# Mutating an antibody Fv against a Nocardia TUDOR domain protein

The starting design was an antibody Fv modelled against the hypervirulence associated TUDOR domain-containing protein of Nocardia, of which the sequence here may be a single domain.

Target: MGEVFAVGDRIEWWSDIDGGPAEPGDPGAKKHTGTVASVHRNPNDDRQVVAYLVTSRSGVAGTYTTTVRPDLHRPTAATS

Starting design: VH: QVQLQQPGAELVKPGASVKMSCKASGYTSLFNKDTWVKQRPGQGLEWIGDIYQLFGIINYNEKFKSKATLTVDTSSSTAYMQLRSLTSEDSAVYYCARARETPFIIFYTMAYWGQGTSVTVSS VL: DIVLTQSPVSLAVSLGQRATISCRASESLLYYIHQLLYWYQQKPGQAPKLLIYRASKLESGIPARFSGSGSRTDFTLTIHPVEADDVATYYCQQTRQLPYTFGGGTKLEIK

Backbone model:
Amino acid sequence: MGEVFAVGDRIEWWSDIDGGPAEPGDPGAKKHTGTVASVHRNPNDDRQVVAYLVTSRSGVAGTYTTTVRPDLHRPTAATS
Amino acid sequence: QVQLQQPGAELVKPGASVKMSCKASGYTSLFNKDTWVKQRPGQGLEWIGDIYQLFGIINYNEKFKSKATLTVDTSSSTAYMQLRSLTSEDSAVYYCARARETPFIIFYTMAYWGQGTSVTVSS
Amino acid sequence: DIVLTQSPVSLAVSLGQRATISCRASESLLYYIHQLLYWYQQKPGQAPKLLIYRASKLESGIPARFSGSGSRTDFTLTIHPVEADDVATYYCQQTRQLPYTFGGGTKLEIK
């Protein structure tokens, strides 16, 4: 069970260099933050969010959009 | 392993339409991105468009926007492309391809390919 | 549209030697930290086969004698050593910007 986010929410998650799931402390794991741009639900169960499209910003790499999956990335609300 | 099955050949008349299929086997995901590519005999590859059903995203190359319609039947894991108002310029091999599933949407790889459907428009 | 220009159009290389194929983009293919450039091999009568993704990453099952390099607008596919099985046409492709586009292809032959 994970928290459900809405468009405009700031979330954070961890992933490896290829965008796969990672835990804090895993080798190569990096923390990401971003703003939810859209919410996508299971077409057969609209109570289940299966993906967020998230716009994120890196000071070095600039702005990017990626998929954050509740079942893989387990996003949480971003602090600050 | 993902396998994409396409019918081998379609013989059609000028002015008609054809709807071709791309059936995925051994694979079920909400995150499928299905891509279609045209190749005329002895010519290079041309991206027609793609469809990412979960996100409601369908992209067409403007060159094909009035020619092709992309759809997906998720219950049968089958992508479709319909070509309309066929002319001899539409005679080509049409490939479907599918991205390897990845959490980052920007990692579009056409990692899995069908064997292609050869469309011949005979007058 | 981003134009990808491949050179040479064709080349003939002796077995065991190095083949070098260039792909130049009309605009940078950089997105975030990734170079959105791909290489495919196509043999006559067959579908294209992915060799290299994101400019330099070797697809699973592809021999290590294939490698990719480059950044932004200039990219290279290298085959070393060339084997008889490598006779094919090679295409680069970008996914940085819609419409996605392919290079014109480079035909490799054994001399």

All structures and effects described here were computed by prediction, not measured. HC and LC mark the antibody's heavy and light chains, and unprefixed residues belong to the target. Numbering runs sequentially along each chain.

HC L30 and HC F31 in CDR-H1, with HC L54 and HC F55 in CDR-H2, covered a largely nonpolar patch formed by the target's H40, P43, V50, A51 and L53. In CDR-H3, HC E101 made a salt bridge with R69, while HC P103, HC F104 and HC F107 gathered around the loop carrying D18 and G19. LC Y31 and LC Y32 lay against Y64, and LC R54 formed a salt bridge with D18. This design was the first lead.

## 1. HC L30N

The modelled interface deteriorated sharply with HC L30N, in CDR-H1. The leucine had rested on the target's P43 and V50, two nonpolar side chains. The mutant could not be placed with confidence, so its contacts were unknown, but a short, polar amide is probably a poor cover for such a surface. The leucine stayed.

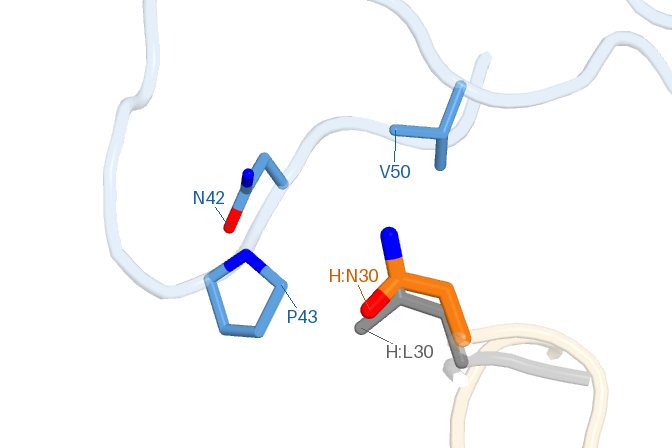
HC L30N beside target N42, P43 and V50, with the old side chain gray, the new one orange and target residues blue. Dashes in these pictures mark polar contacts in a single prediction; a bond that most other predictions lack is treated as absent in the text.

## 2. HC F55H

HC F55H, in CDR-H2, also caused a large deterioration of the modelled interface and was dropped. The phenylalanine had spanned H40, A51 and L53 on the target's strands. No reliable pose emerged for the mutant. Histidine keeps a flat ring but is smaller and more polar, which suggested that the site needed a hydrophobic face as well as a ring shape.

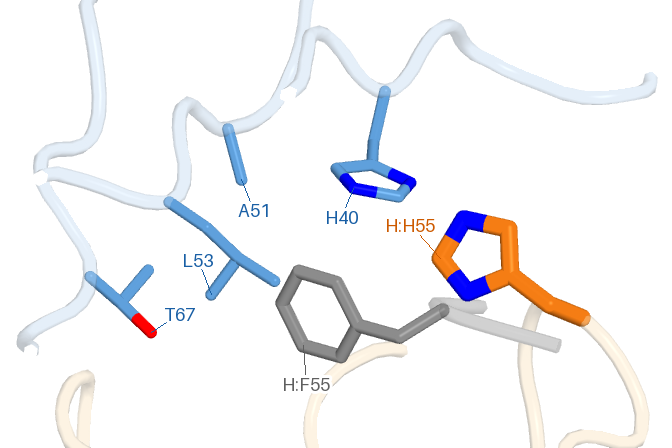
HC F55H, laid onto the earlier design's pose, with target H40, A51, L53 and T67.

## 3. LC I33M

With LC I33M, in CDR-L1, the modelled interface was essentially unchanged. The isoleucine had only grazed A61, and the more flexible methionine found no lasting partner. A backbone hydrogen bond appeared elsewhere, between HC P103 and T66, without evident benefit. The current lead was retained.

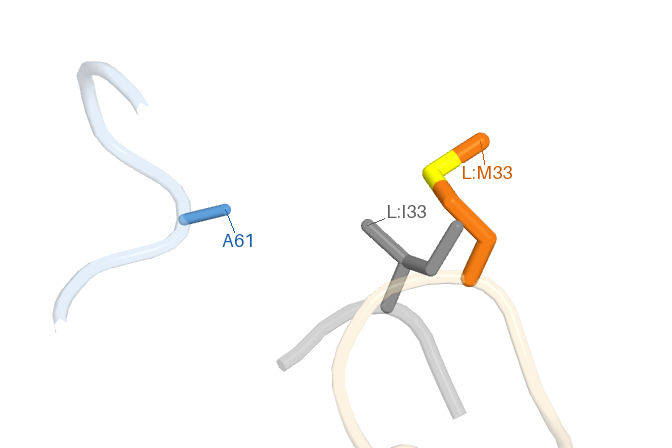
LC I33M near target A61.

## 4. HC F31L

Introducing HC F31L in CDR-H1 made the modelled interface deteriorate. The phenylalanine had lain against V50, A51 and R69, and the mutant's position on the target was uncertain. Leucine is hydrophobic too, so the likely loss was the broad ring, which can cover small nonpolar residues while lying along an arginine. The mutation was not kept.

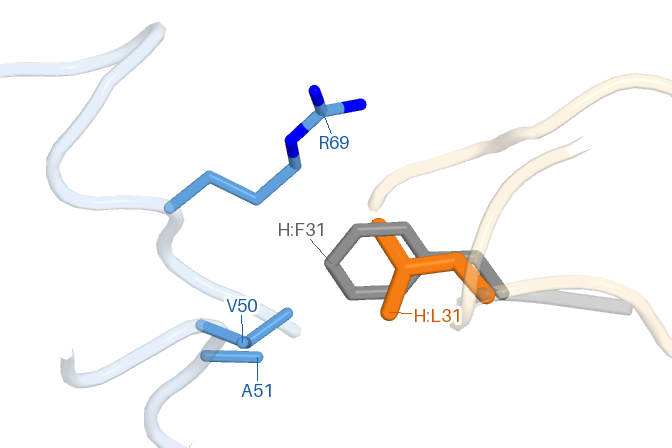
HC F31L with target V50, A51 and R69.

## 5. HC P103F

The modelled interface improved with HC P103F, in CDR-H3. Proline had reached only G19 and H73. Phenylalanine kept both and added G20, P21, R69 and L72, while its backbone hydrogen-bonded to T66 and T67, the latter through the target's main chain. HC F55 also gained a contact with T67.

Two effects may have combined. Glycines leave room for a large ring to lie close to a loop, and replacing proline restores a backbone NH that can pair with a strand. This mutant could not separate the two. It became the current lead.

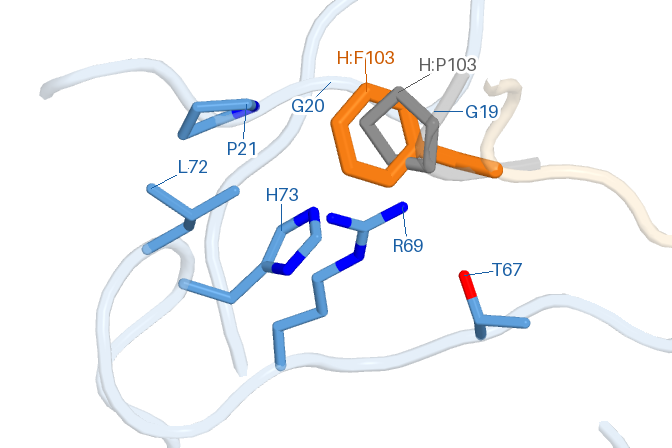
HC P103F among target G19, G20, P21, T67, R69, L72 and H73.

## 6. HC T102S

HC T102S, one position earlier in CDR-H3, made no appreciable difference to the modelled interface. Threonine and serine both just brushed T67 and R69, so the deleted methyl group had probably contributed little. A contact between HC L30 and N42 disappeared at no clear cost. The threonine remained.

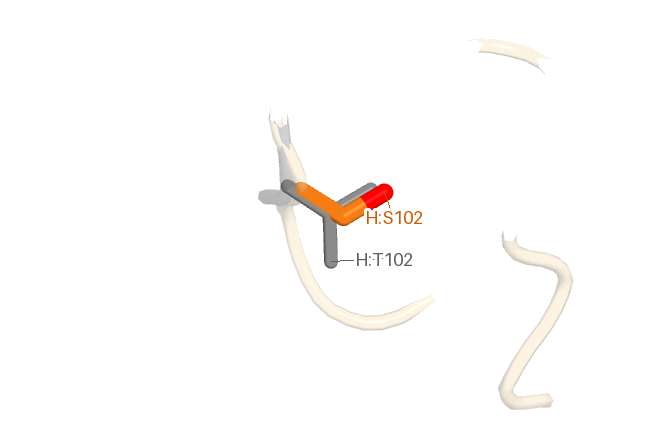
HC T102S, with no target residue close enough to be drawn.

## 7. HC I106F

The modelled interface held steady under HC I106F, also in CDR-H3. Neither side chain made sustained contact with the target, so the added ring apparently had nothing to cover. The mutation was not carried forward.

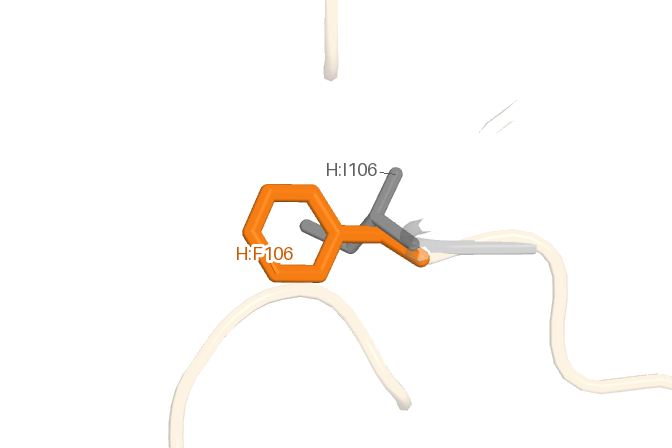
HC I106F, with no target residue near enough to show.

## 8. LC Y31H

After LC Y31H, in CDR-L1, the modelled interface was about the same. The tyrosine had sat against Y64 and hydrogen-bonded to the backbone of T65. Histidine lost that bond and kept only a faint touch on Y64. The bond therefore seemed dispensable, with a smaller ring perhaps sufficient here. The current lead kept its tyrosine.

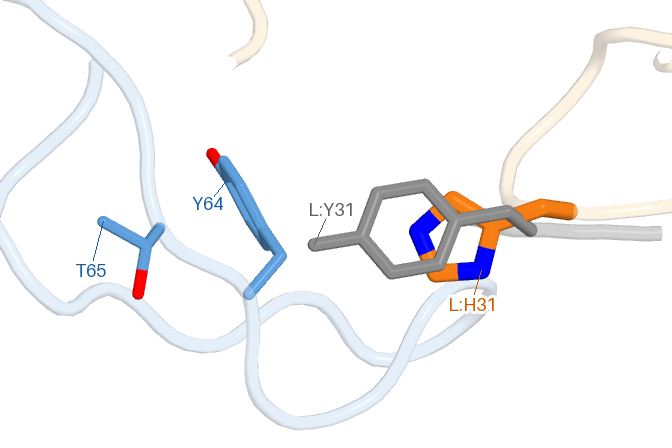
LC Y31H next to target Y64 and T65.

## 9. LC Y32K

LC Y32K, the neighbouring CDR-L1 position, neither improved nor worsened the modelled interface. Tyrosine had contacted S58, A61 and Y64, whereas lysine reached only A61. HC F55 also lost T67, and LC Y31 lost its hydrogen bond to T65. The contacts did not explain why so much could go without penalty. The mutant was set aside.

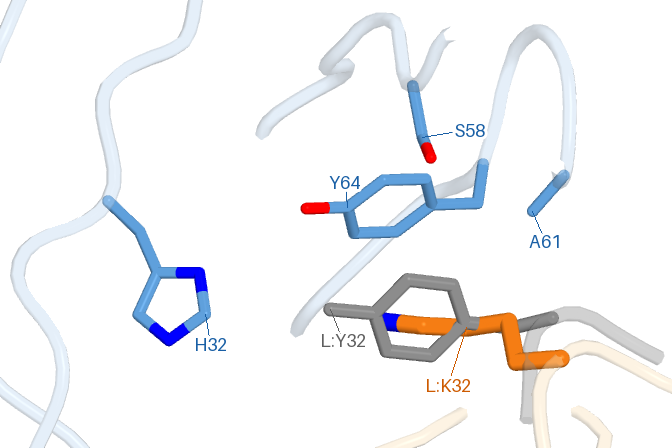
LC Y32K with target H32, S58, A61 and Y64.

## 10. LC H34F

An improvement in the modelled interface followed LC H34F, in CDR-L1. The histidine had leaned on I17 and hydrogen-bonded to its backbone, while the phenylalanine only skimmed I17 and D18. These sparser contacts did not account for the gain. A nonpolar ring may have been better suited to the isoleucine's surroundings, or may have steadied the antibody loop. The mutant became the current lead, now carrying HC P103F and LC H34F.

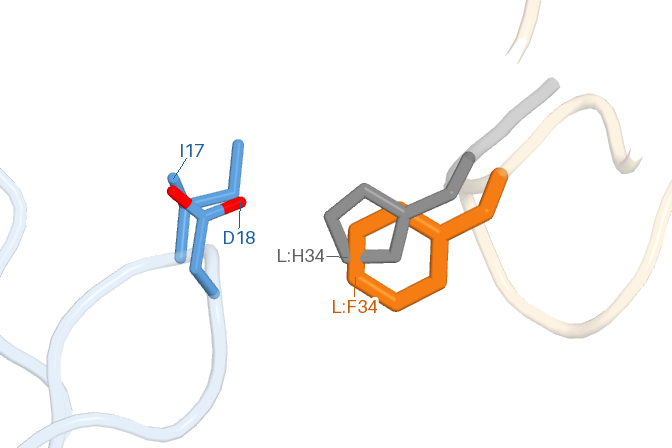
LC H34F beside target I17 and D18.

## 11. LC Y32L

LC Y32L left the modelled interface much as it was and was not adopted. Leucine held on to Y64 but gave up the tyrosine's contacts with S58 and A61, and the hydrogen bond from LC Y31 to T65 was again lost. Since both a charged and an aliphatic replacement were tolerated, this position appeared to depend little on its ring.

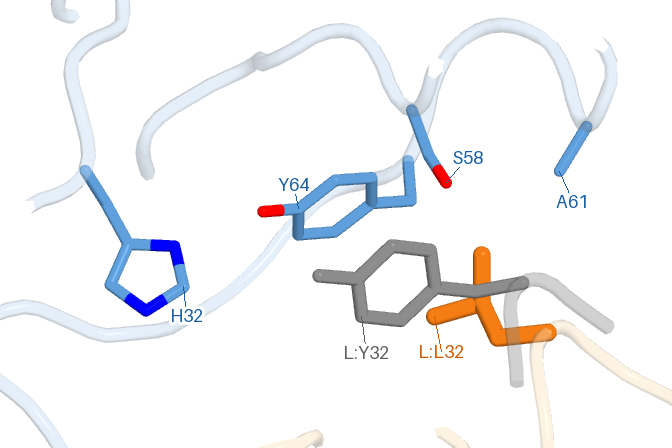
LC Y32L with target H32, S58, A61 and Y64.

## 12. HC F31Y

The modelled interface deteriorated when HC F31Y was made. Tyrosine preserved the contacts with V50 and R69 and added a hydrogen bond to the backbone of V50, but no longer touched A51. Accommodating the hydroxyl may have drawn the ring away from the alanine. Together with HC F31L, this pointed to a site that preferred a ring both broad and nonpolar. The phenylalanine stayed.

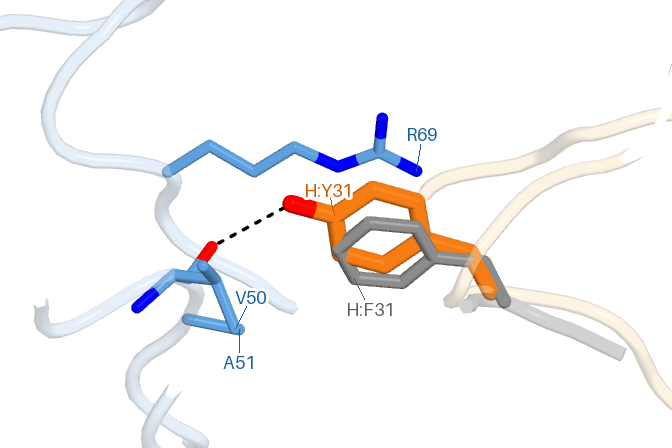
HC F31Y against target V50, A51 and R69.

## 13. HC L30Q

With HC L30Q the modelled interface deteriorated, and the current lead was unchanged. Glutamine still reached V50 but lost the leucine's contact with P43. The setback was smaller than with asparagine, possibly because the extra methylene preserved some nonpolar contact, although the two were made in different leads. Both amides suggested that this patch needed a hydrocarbon side chain.

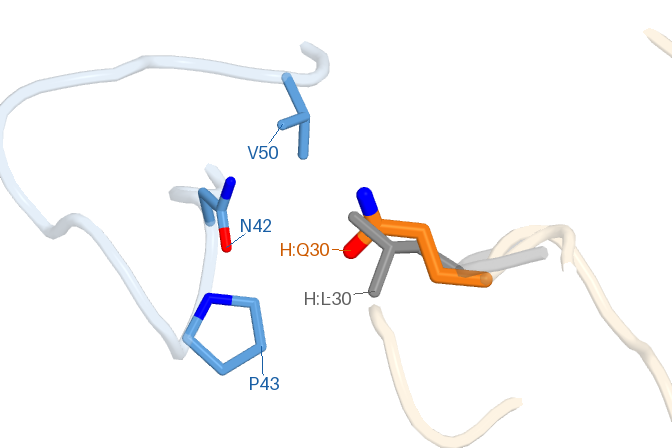
HC L30Q near target N42, P43 and V50.

## 14. HC F104Y

HC F104Y, in CDR-H3, improved the modelled interface. Both rings contacted D18, G19, Y64 and T66, and no new hydrogen bond was identified, so the contacts left the gain unexplained. These surroundings were more polar than the V50 and A51 patch, and may have accepted a hydroxyl more readily. The mutation joined HC P103F and LC H34F in the current lead.

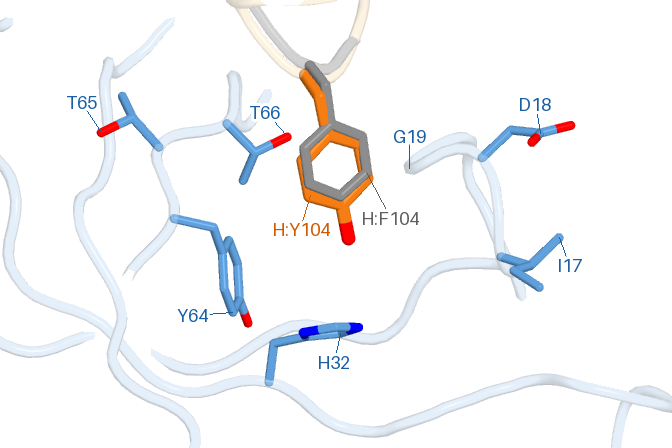
HC F104Y among target I17, D18, G19, H32, Y64, T65 and T66.

## 15. LC Y31R

The modelled interface deteriorated with LC Y31R, which was discarded. Tyrosine had contacted Y64 and the backbone of T65, whereas arginine made no persistent contact with the target. The lost hydrogen bond was unlikely to be the whole cause, since histidine had shed it harmlessly. More plausibly, a compact ring could stay beside Y64 where a long, charged chain could not.

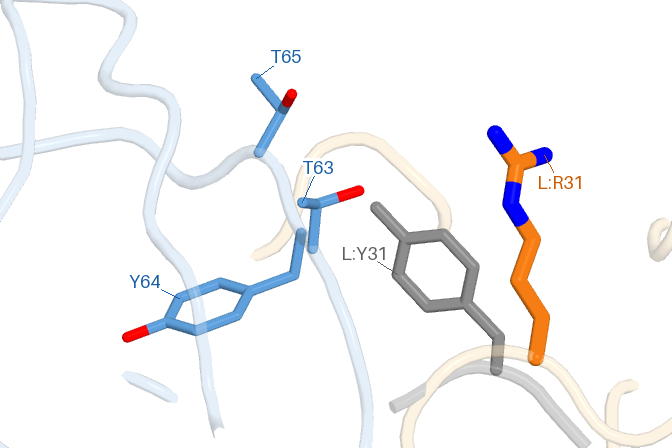
LC Y31R with target T63, Y64 and T65.

## The final design and what the target wants

The best design combined HC P103F, HC F104Y and LC H34F. Its modelled interface was greatly improved over the start and was predicted with confidence.

Final design: VH: QVQLQQPGAELVKPGASVKMSCKASGYTSLFNKDTWVKQRPGQGLEWIGDIYQLFGIINYNEKFKSKATLTVDTSSSTAYMQLRSLTSEDSAVYYCARARETFYIIFYTMAYWGQGTSVTVSS VL: DIVLTQSPVSLAVSLGQRATISCRASESLLYYIFQLLYWYQQKPGQAPKLLIYRASKLESGIPARFSGSGSRTDFTLTIHPVEADDVATYYCQQTRQLPYTFGGGTKLEIK

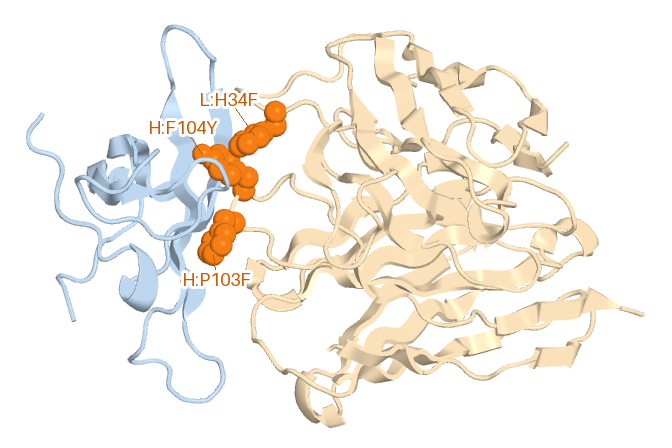
The whole final complex, with the target pale blue, the antibody pale orange and side chains that differ from the start as orange spheres.

The predictions favored nonpolar cover for the target's H40, P43, V50, A51 and L53, supplied by HC L30, HC F31 and HC F55. Amides at HC 30, leucine or tyrosine at HC 31, and histidine at HC 55 were the changes to avoid, even when one added a hydrogen bond.

In CDR-H3, they favored phenylalanine at HC 103, between the G19 to P21 loop and L72 and H73, and tyrosine at HC 104, beside D18 and Y64. In the final model, the backbones of HC F103 and HC I105 paired with those of T67 and T65. The salt bridges from HC E101 to R69 and from LC R54 to D18 persisted, though neither was tested by mutation.

On the light chain, the predictions favored phenylalanine at LC 34, near I17, and a ring rather than arginine at LC 31, beside Y64. LC 32, LC 33, HC 102 and HC 106 tolerated the substitutions tried but gained nothing from them.